The binder in this story covers a mostly helical face of a PIN domain-containing protein from Alphaproteobacteria, along with neighbouring loops and a short stretch of strand. It is a nanobody of 121 residues. Every structure and outcome here is computed, not measured.

Target sequence: MRHLLLDTHAWAWSMTADIRLSATAIAAIEQAETVSISAISLFEIGQKVRFGKWPEMAPFLDQLIPLAKEQGGRLLEVSLETSLLAATLAWDHRDPFDRIIAATAITRGLQLISTDSGFAALAVMQKWPGLVW

Starting nanobody: EVQLVESGGGLVQPGGSLRLSCAASGSISRIFRMAWYRQAPGKGRELVAGITGGGLIIYADSVKGRFTISRDNAKNTLYLQMNSLRPEDTAVYYCAFLLLGSSGRPTYPYWGQGTLVTVSS

Computed backbone of the complex, before any changes:
Amino acid sequence: MRHLLLDTHAWAWSMTADIRLSATAIAAIEQAETVSISAISLFEIGQKVRFGKWPEMAPFLDQLIPLAKEQGGRLLEVSLETSLLAATLAWDHRDPFDRIIAATAITRGLQLISTDSGFAALAVMQKWPGLVW
Amino acid sequence: EVQLVESGGGLVQPGGSLRLSCAASGSISRIFRMAWYRQAPGKGRELVAGITGGGLIIYADSVKGRFTISRDNAKNTLYLQMNSLRPEDTAVYYCAFLLLGSSGRPTYPYWGQGTLVTVSS
Repeated sequence: MRHLLLDTHAWAWSMTADIRLSATAIAAIEQAETVSISAISLFEIGQKVRFGKWPEMAPFLDQLIPLAKEQGGRLLEVSLETSLLAATLAWDHRDPFDRIIAATAITRGLQLISTDSGFAALAVMQKWPGLVW
Repeated sequence: EVQLVESGGGLVQPGGSLRLSCAASGSISRIFRMAWYRQAPGKGRELVAGITGGGLIIYADSVKGRFTISRDNAKNTLYLQMNSLRPEDTAVYYCAFLLLGSSGRPTYPYWGQGTLVTVSS
């Protein structure tokens, strides 16, 4: 049984029926025992909408928390351990949202749903639970 | 298997009203979200309004105060009341149902064929 973490775009696409969410990702989500979403994804969506970088998500912004719950998602806070791991990961990737997502996957033992191939580099780490797309 | 059929589109003058219906048939599992999308010529498909199984309602900013989404769960029918119509509301309107699978998680969306709304003098 799989325990999944959605990255921000995968979560947004699951809420909006976006065709960019791959068939493999959809099947994994349907079959998973748990599906989790990080609090950092709420922040990322809100920031990108505020900056005009993600206008398609503006209508959803006020409703992100109840939408996640109605999808059957588990909303995760960012722990102190996760915050520190995100800052110190030996991974040449500078996006702080992605670093927190990766650290969450590691500290919680969750396989990550993401189209971003940059996460594939983490497969060399012993605690990396895996990337699904 | 689910089939969605939209109806209620047509030609209307600016300031007029239309009511769209979307009838769903087939093996309908638990509904996560029902929504209306629209696509104007040369543009991408955009959200107009959505309503979840729990009653949570979302509107695009461009239609707030003018459009009202509603549903009849007994008939598996979705409605869109469109008032104060403007030429920029001209589009093909599509119904989409997002269902929950046996795990309680979203599945592939189902889409209707669309109904044309033209707002023109």

Residues are numbered sequentially along each chain, not by an antibody scheme. At the outset, the nanobody's CDR1 and CDR2 loops sit mainly against the target's P59 to Q71 region, while CDR3 runs past target A17 and I26 to V35. Each step mutates the current lead, the best design so far, and is compared with it.

## Step 1: R30→K

Q: Binder R30, in CDR1, has no steady contact with the target. Is R30→K predicted to bind better or worse than the starting design?

A: Better, and it becomes the current lead. K30 keeps the positive charge and makes no steady contact either. Binder P106 picks up target I29, but that is in another loop, so the contacts don't really explain the gain.

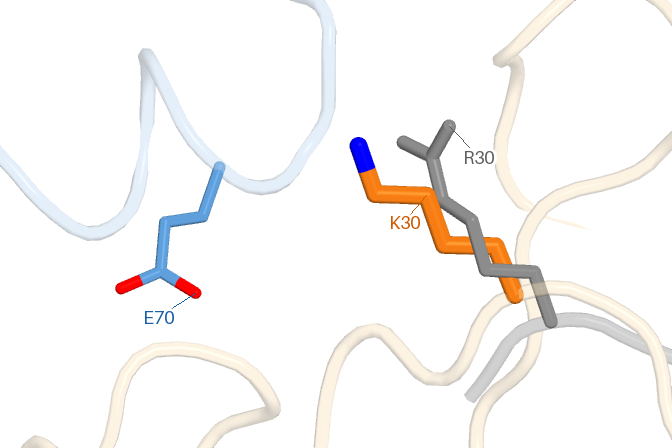
R30→K near target E70, with the old side chain in gray, the new one in orange and target residues in blue. Each close-up shows one of several predicted models, with close polar atoms joined by dashes; the text goes by what most predictions agree on, which may be fewer bonds.

## Step 2: T52→V/R105→Y

Q: Binder T52, in CDR2, hydrogen-bonds to target E70. R105, in CDR3, lies against target I29, E30 and V35 and bonds to the backbone of A32 and E33. How does T52→V/R105→Y change predicted binding?

A: It erodes it badly, and both mutations are dropped. No reliable bound arrangement emerges. Valine has threonine's shape without the hydroxyl that E70 accepts a bond from, and tyrosine lacks arginine's flexibility and charge. Either could be responsible.

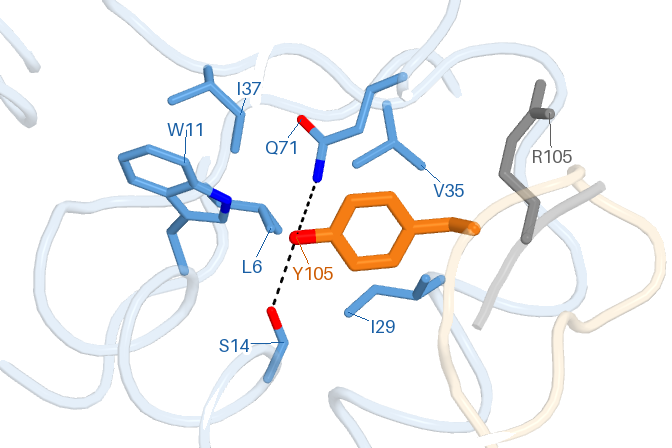
R105→Y, with target residues including I29, V35, I37 and Q71.

## Step 3: F32→T

Q: The ring of binder F32, in CDR1, rests against target M15, L67, E70 and Q71. Would you expect F32→T to loosen the hold?

A: Yes, the predicted hold loosens sharply, and F32 stays. The variant finds no convincing place on the target. Threonine is probably too short to span the nonpolar surface that the ring covers.

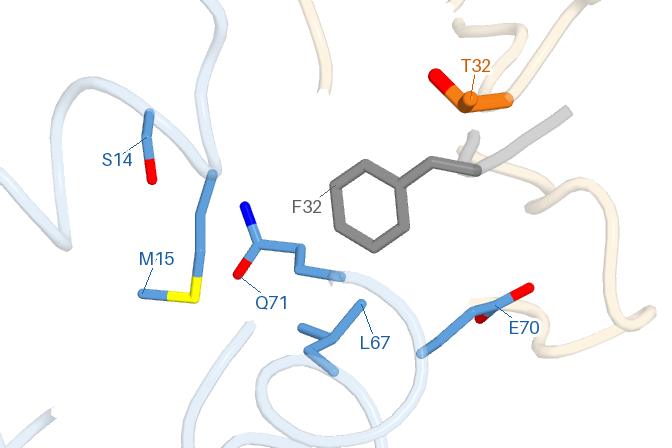
F32→T, with target S14, M15, L67, E70 and Q71.

## Step 4: F32→N

Q: The same binder ring, against target M15, L67, E70 and Q71, now gives way to an amide. Gain, loss or no change in predicted binding from F32→N?

A: Loss, though a smaller one than with threonine, and the current lead stands. N32 only grazes target Q71. Binder S102 gains a backbone hydrogen bond to target E30, but R33, P106 and T107 all give up contacts. A small polar side chain seems a poor substitute beside the target's methionine and leucine.

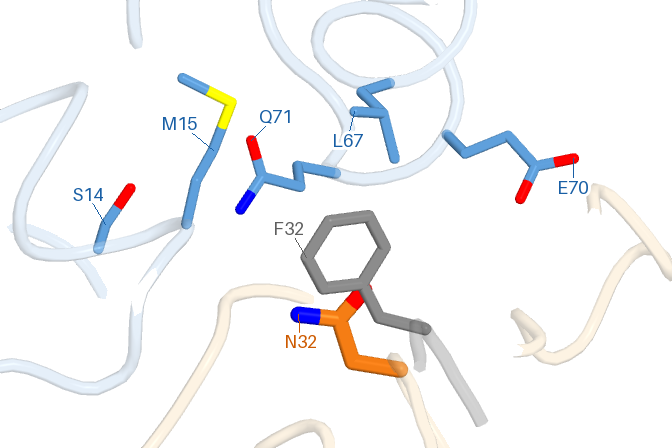
F32→N, with target S14, M15, L67, E70 and Q71.

## Step 5: L98→R/R105→N

Q: In CDR3, binder L98 touches target A17, and R105 reaches along target I29 to V35. Is predicted binding diminished in the L98→R/R105→N variant?

A: Yes, greatly diminished, so neither is kept. The complex is too uncertain to read contacts from. Arginine may bring an unwelcome charge to a nonpolar spot, and asparagine may be too short for position 105, but the pair can't be separated.

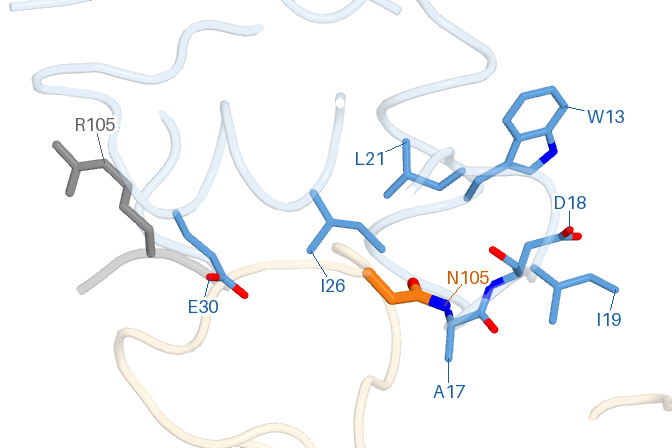
R105→N, with the variant laid onto the earlier design's pose and target residues including W13, A17, I26 and E30.

## Step 6: F32→Y/P106→R

Q: Binder F32 covers target M15, L67, E70 and Q71, while P106, in CDR3, sits against target I29 and Q71. Should F32→Y/P106→R bind better or worse than the current lead?

A: Worse, by prediction, and it is set aside. Y32 keeps target E70 and Q71 and hydrogen-bonds to the L67 backbone, but loses M15. R106 shifts to target I26 and E30, and binder S103 loses its bond to the E30 backbone. Both mutations give up nonpolar contacts, which may outweigh what they add.

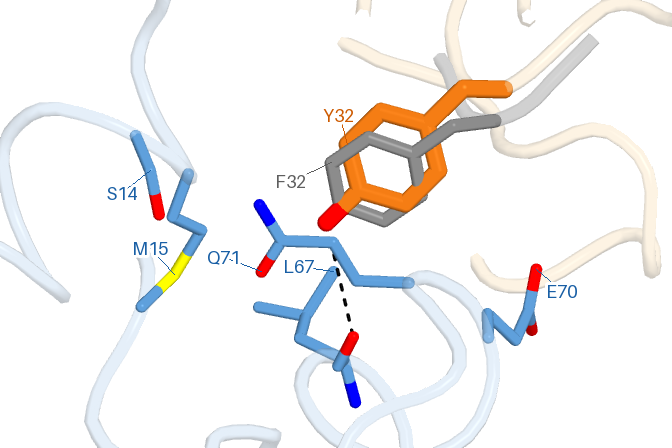
F32→Y, with target S14, M15, L67, E70 and Q71.

## Step 7: S103→R

Q: Binder S103, in CDR3, hydrogen-bonds to the backbone of target E30. What does S103→R do to predicted binding?

A: It boosts it, and R103 joins K30 in the current lead. The arginine trades that bond for contact with target Q31 and a salt bridge to E33. A long, positive side chain likely suits this acidic edge because it reaches a carboxylate that serine cannot.

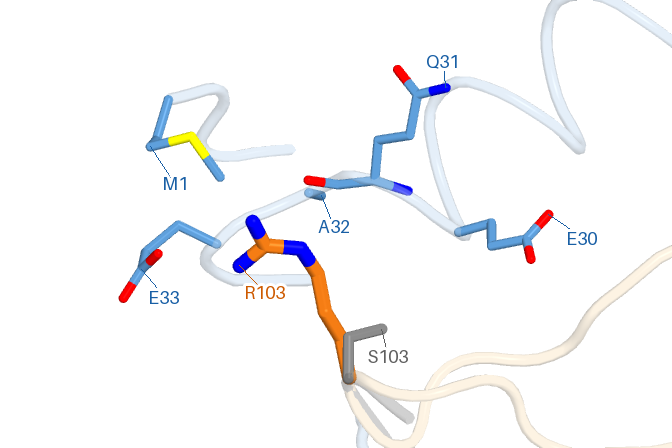
S103→R, with target residues including E30, Q31, A32 and E33.

## Step 8: T52→V/Y108→E

Q: Binder T52 touches and hydrogen-bonds to target E70, and Y108, in CDR3, lies on target A23 and I26. Would you expect T52→V/Y108→E to weaken the grip?

A: Yes, the predicted grip weakens drastically, and the pair is discarded. No trustworthy complex forms. Glutamate puts a charge against nonpolar residues, and valine removes the bond to E70. T52→V has now appeared in two such collapses, which makes it a suspect, though it is never tested alone.

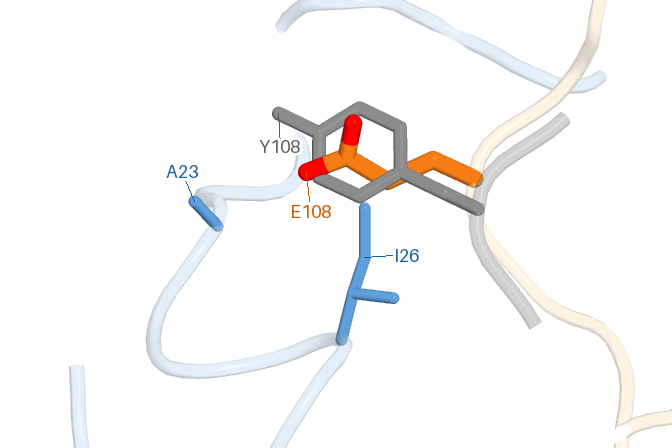
Y108→E, with target A23 and I26.

## Step 9: P106→L

Q: Binder P106 nestles against target I29 and Q71. Does the prediction show gain, loss or no change from P106→L?

A: A large loss, so proline stays. L106 merely brushes target S14 and I29. Binder R105 and Y108 gain contacts nearby, but farther off, L47, G54 and L56 lose contacts with target P59, E70 and P66, respectively. Leucine may fit this spot poorly enough to shift the whole nanobody.

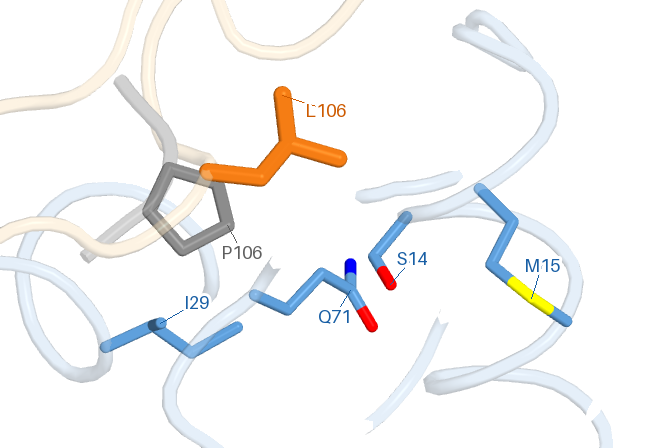
P106→L, with target S14, M15, I29 and Q71.

## Step 10: R105→W/P109→V

Q: Binder R105 touches target E30 and V35 and bonds to the E33 backbone. P109, also in CDR3, touches target A17. Does R105→W/P109→V diminish predicted binding?

A: Yes, it does, and the current lead is unchanged. W105 spreads over target L6, I29, V35, I37, Q71 and G73, while V109 keeps A17. Binder R103 and T107 gain contacts too, but Y108 leaves target A23 and I26, and F32 leaves L67. The big ring may displace its neighbours, or valine may reshape the loop.

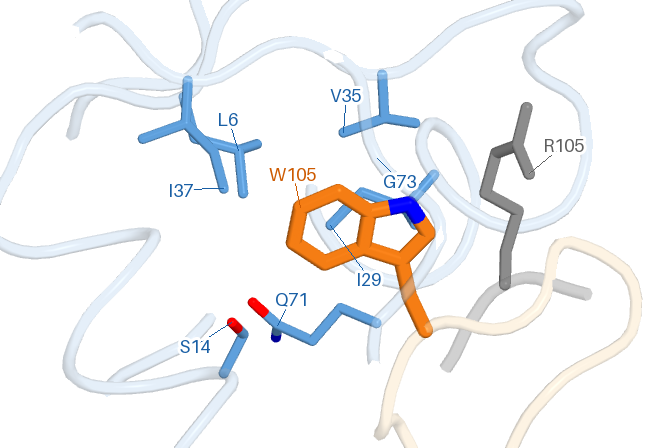
R105→W, with target residues including L6, I29, V35, I37 and Q71.

## Step 11: R33→M/G54→S

Q: Binder R33, in CDR1, bonds to the backbone of target M15 and leans on F60. G54, in CDR2, bonds to target E70 through its backbone. Is R33→M/G54→S expected to bind better or worse than the current lead?

A: Far better in the prediction, and both mutations are carried forward. M33 keeps target F60 but drops the M15 bond, and binder Y37 loses its bond to the target T16 backbone. S54 keeps the backbone bond to E70 and adds one from its side chain, while binder G53 joins in through its backbone.

Methionine plausibly suits the aromatic F60 without burying a charge, and serine helps surround E70's carboxylate with donors. How the credit divides is unknown.

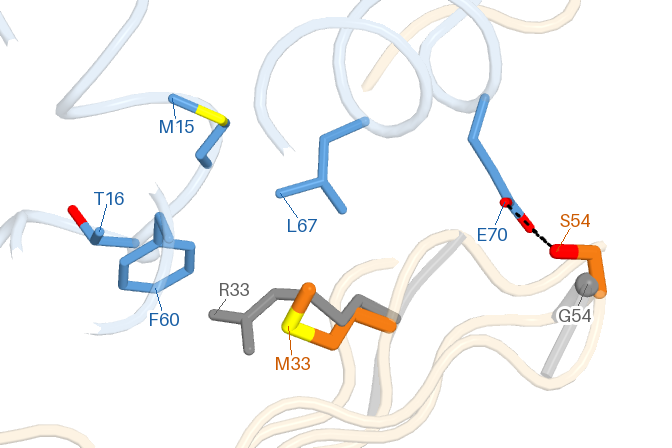
R33→M/G54→S, with target M15, T16, F60, L67 and E70.

## Step 12: R105→K

Q: Binder R105 runs along target I29, E30 and V35 and bonds to the E33 backbone. How does R105→K affect predicted binding?

A: It leaves it about as is, and the current lead keeps arginine. K105 touches target I29, T34, V35 and G72 without that bond. Elsewhere, binder R45 bonds to the target T16 backbone and L100 meets Q71. A long, flexible, positive side chain may matter more here than the particular hydrogen bond.

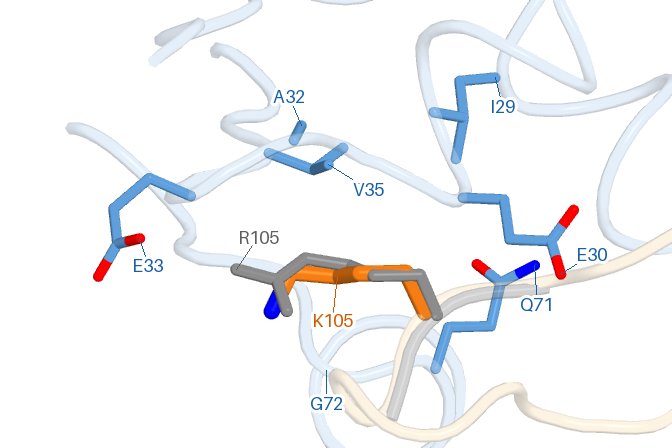
R105→K, with target residues including I29, E33, V35 and G72.

## Step 13: Y108→F

Q: Binder Y108 lies on target A23 and I26. Would you expect Y108→F to loosen the hold?

A: No, the predicted hold is essentially unchanged, and tyrosine stays. F108 covers the same residues, and binder L100 again meets target Q71. The hydroxyl appears to add little on this nonpolar patch.

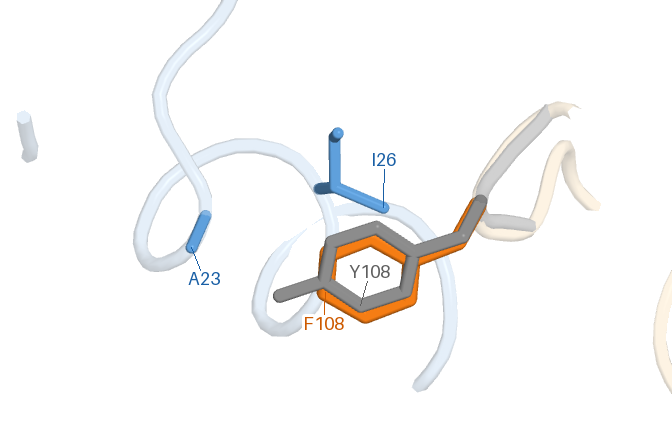
Y108→F, with target A23 and I26.

## Step 14: P106→Y/Y108→V

Q: Binder P106 touches target I29 and Q71, and Y108 covers target A23 and I26. Gain, loss or no change in predicted binding from P106→Y/Y108→V?

A: No real change, so the pair isn't adopted. Y106 reaches target S14, I26, I29 and E30, hydrogen-bonding to E30, while V108 only skims A17. Binder R103 swaps its salt bridge for a bond to the target E30 backbone. The new ring may compensate for the old by taking over I26, so proline is not the only workable residue at 106.

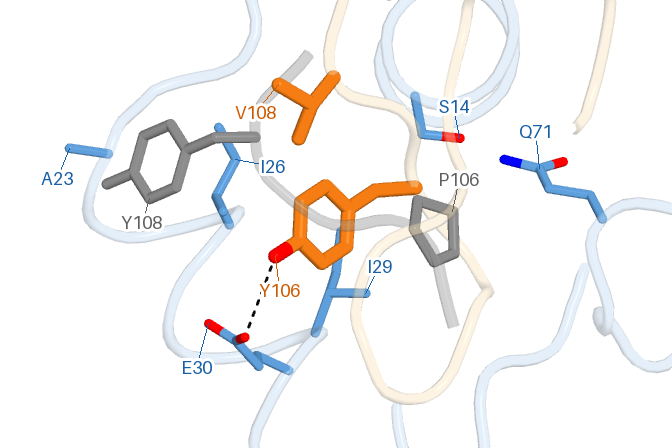
P106→Y/Y108→V, with target residues including S14, I26, I29 and E30.

## Step 15: T107→S

Q: Binder T107, in CDR3, touches target E30. Is predicted binding diminished by T107→S?

A: No, it is about the same, and threonine remains. S107 still touches E30, suggesting that the methyl group contributes little.

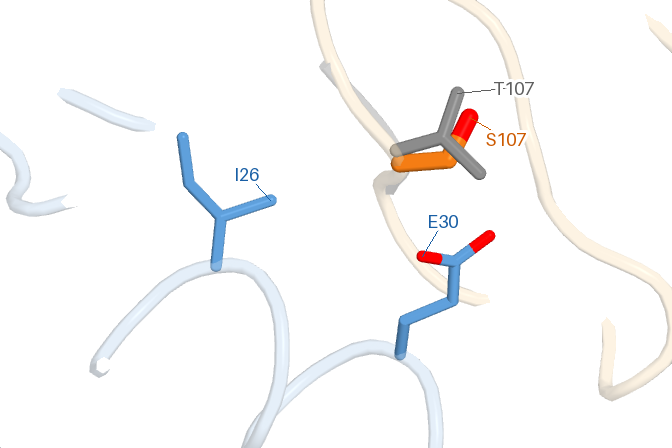
T107→S, with target I26 and E30.

## Step 16: L98→W

Q: Binder L98 sits against target M15, T16 and A17. Is L98→W predicted to bind better or worse than the current lead?

A: Worse, and leucine stays. W98 keeps those contacts and adds target S14, but binder F32 loses target M15, M33 loses F60 and W111 loses A17. The bulky ring probably props its neighbours away from the surface.

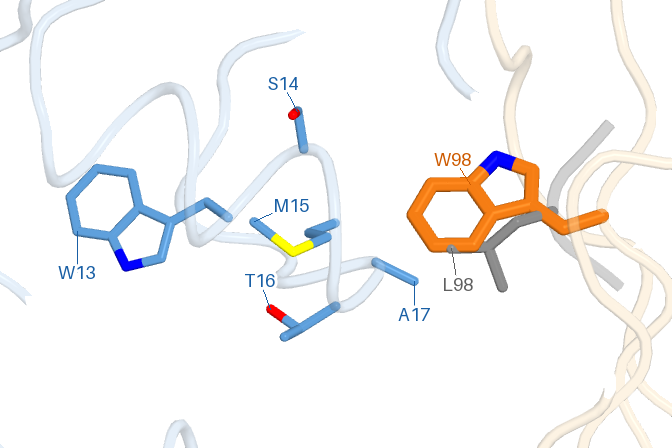
L98→W, with target W13, S14, M15, T16 and A17.

## What this target wants

The best design overall comes from step 11 and carries R30→K/R33→M/G54→S/S103→R. Its modelled interface is confident, and it is predicted to bind far better than the start.

Final nanobody: EVQLVESGGGLVQPGGSLRLSCAASGSISKIFMMAWYRQAPGKGRELVAGITGSGLIIYADSVKGRFTISRDNAKNTLYLQMNSLRPEDTAVYYCAFLLLGSRGRPTYPYWGQGTLVTVSS

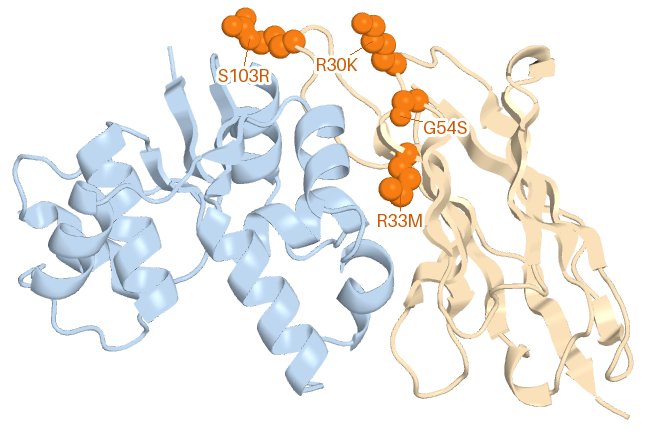
The final complex, with the target in pale blue, the binder in pale orange and the side chains that differ from the start as orange spheres.

The predictions favor a nonpolar centre: binder F32 against target M15 and L67, and the moderately sized L98 against target M15 to A17. Binder M33, L47, L56 and I58 extend that cover over target P59 to L67, though the last three go untested. Beside it, they favor hydrogen-bond donors around target E70, supplied by binder T52, S54 and the CDR2 backbone. M33 and S54 are supported only as a pair.

In CDR3, they favor arginine at 103 for target E33, arginine or lysine at 105, and a ring over target I26, from either 108 or 106. Position 107 accepts threonine or serine.

They argue against small polar residues at binder position 32, leucine at 106 and tryptophan at 98. Removing the T52 hydroxyl, or adding charge at 98 or 108, also looks risky, though those mutations appear only in pairs. Extra contacts from one side chain seem to be worth little if its neighbours lose theirs.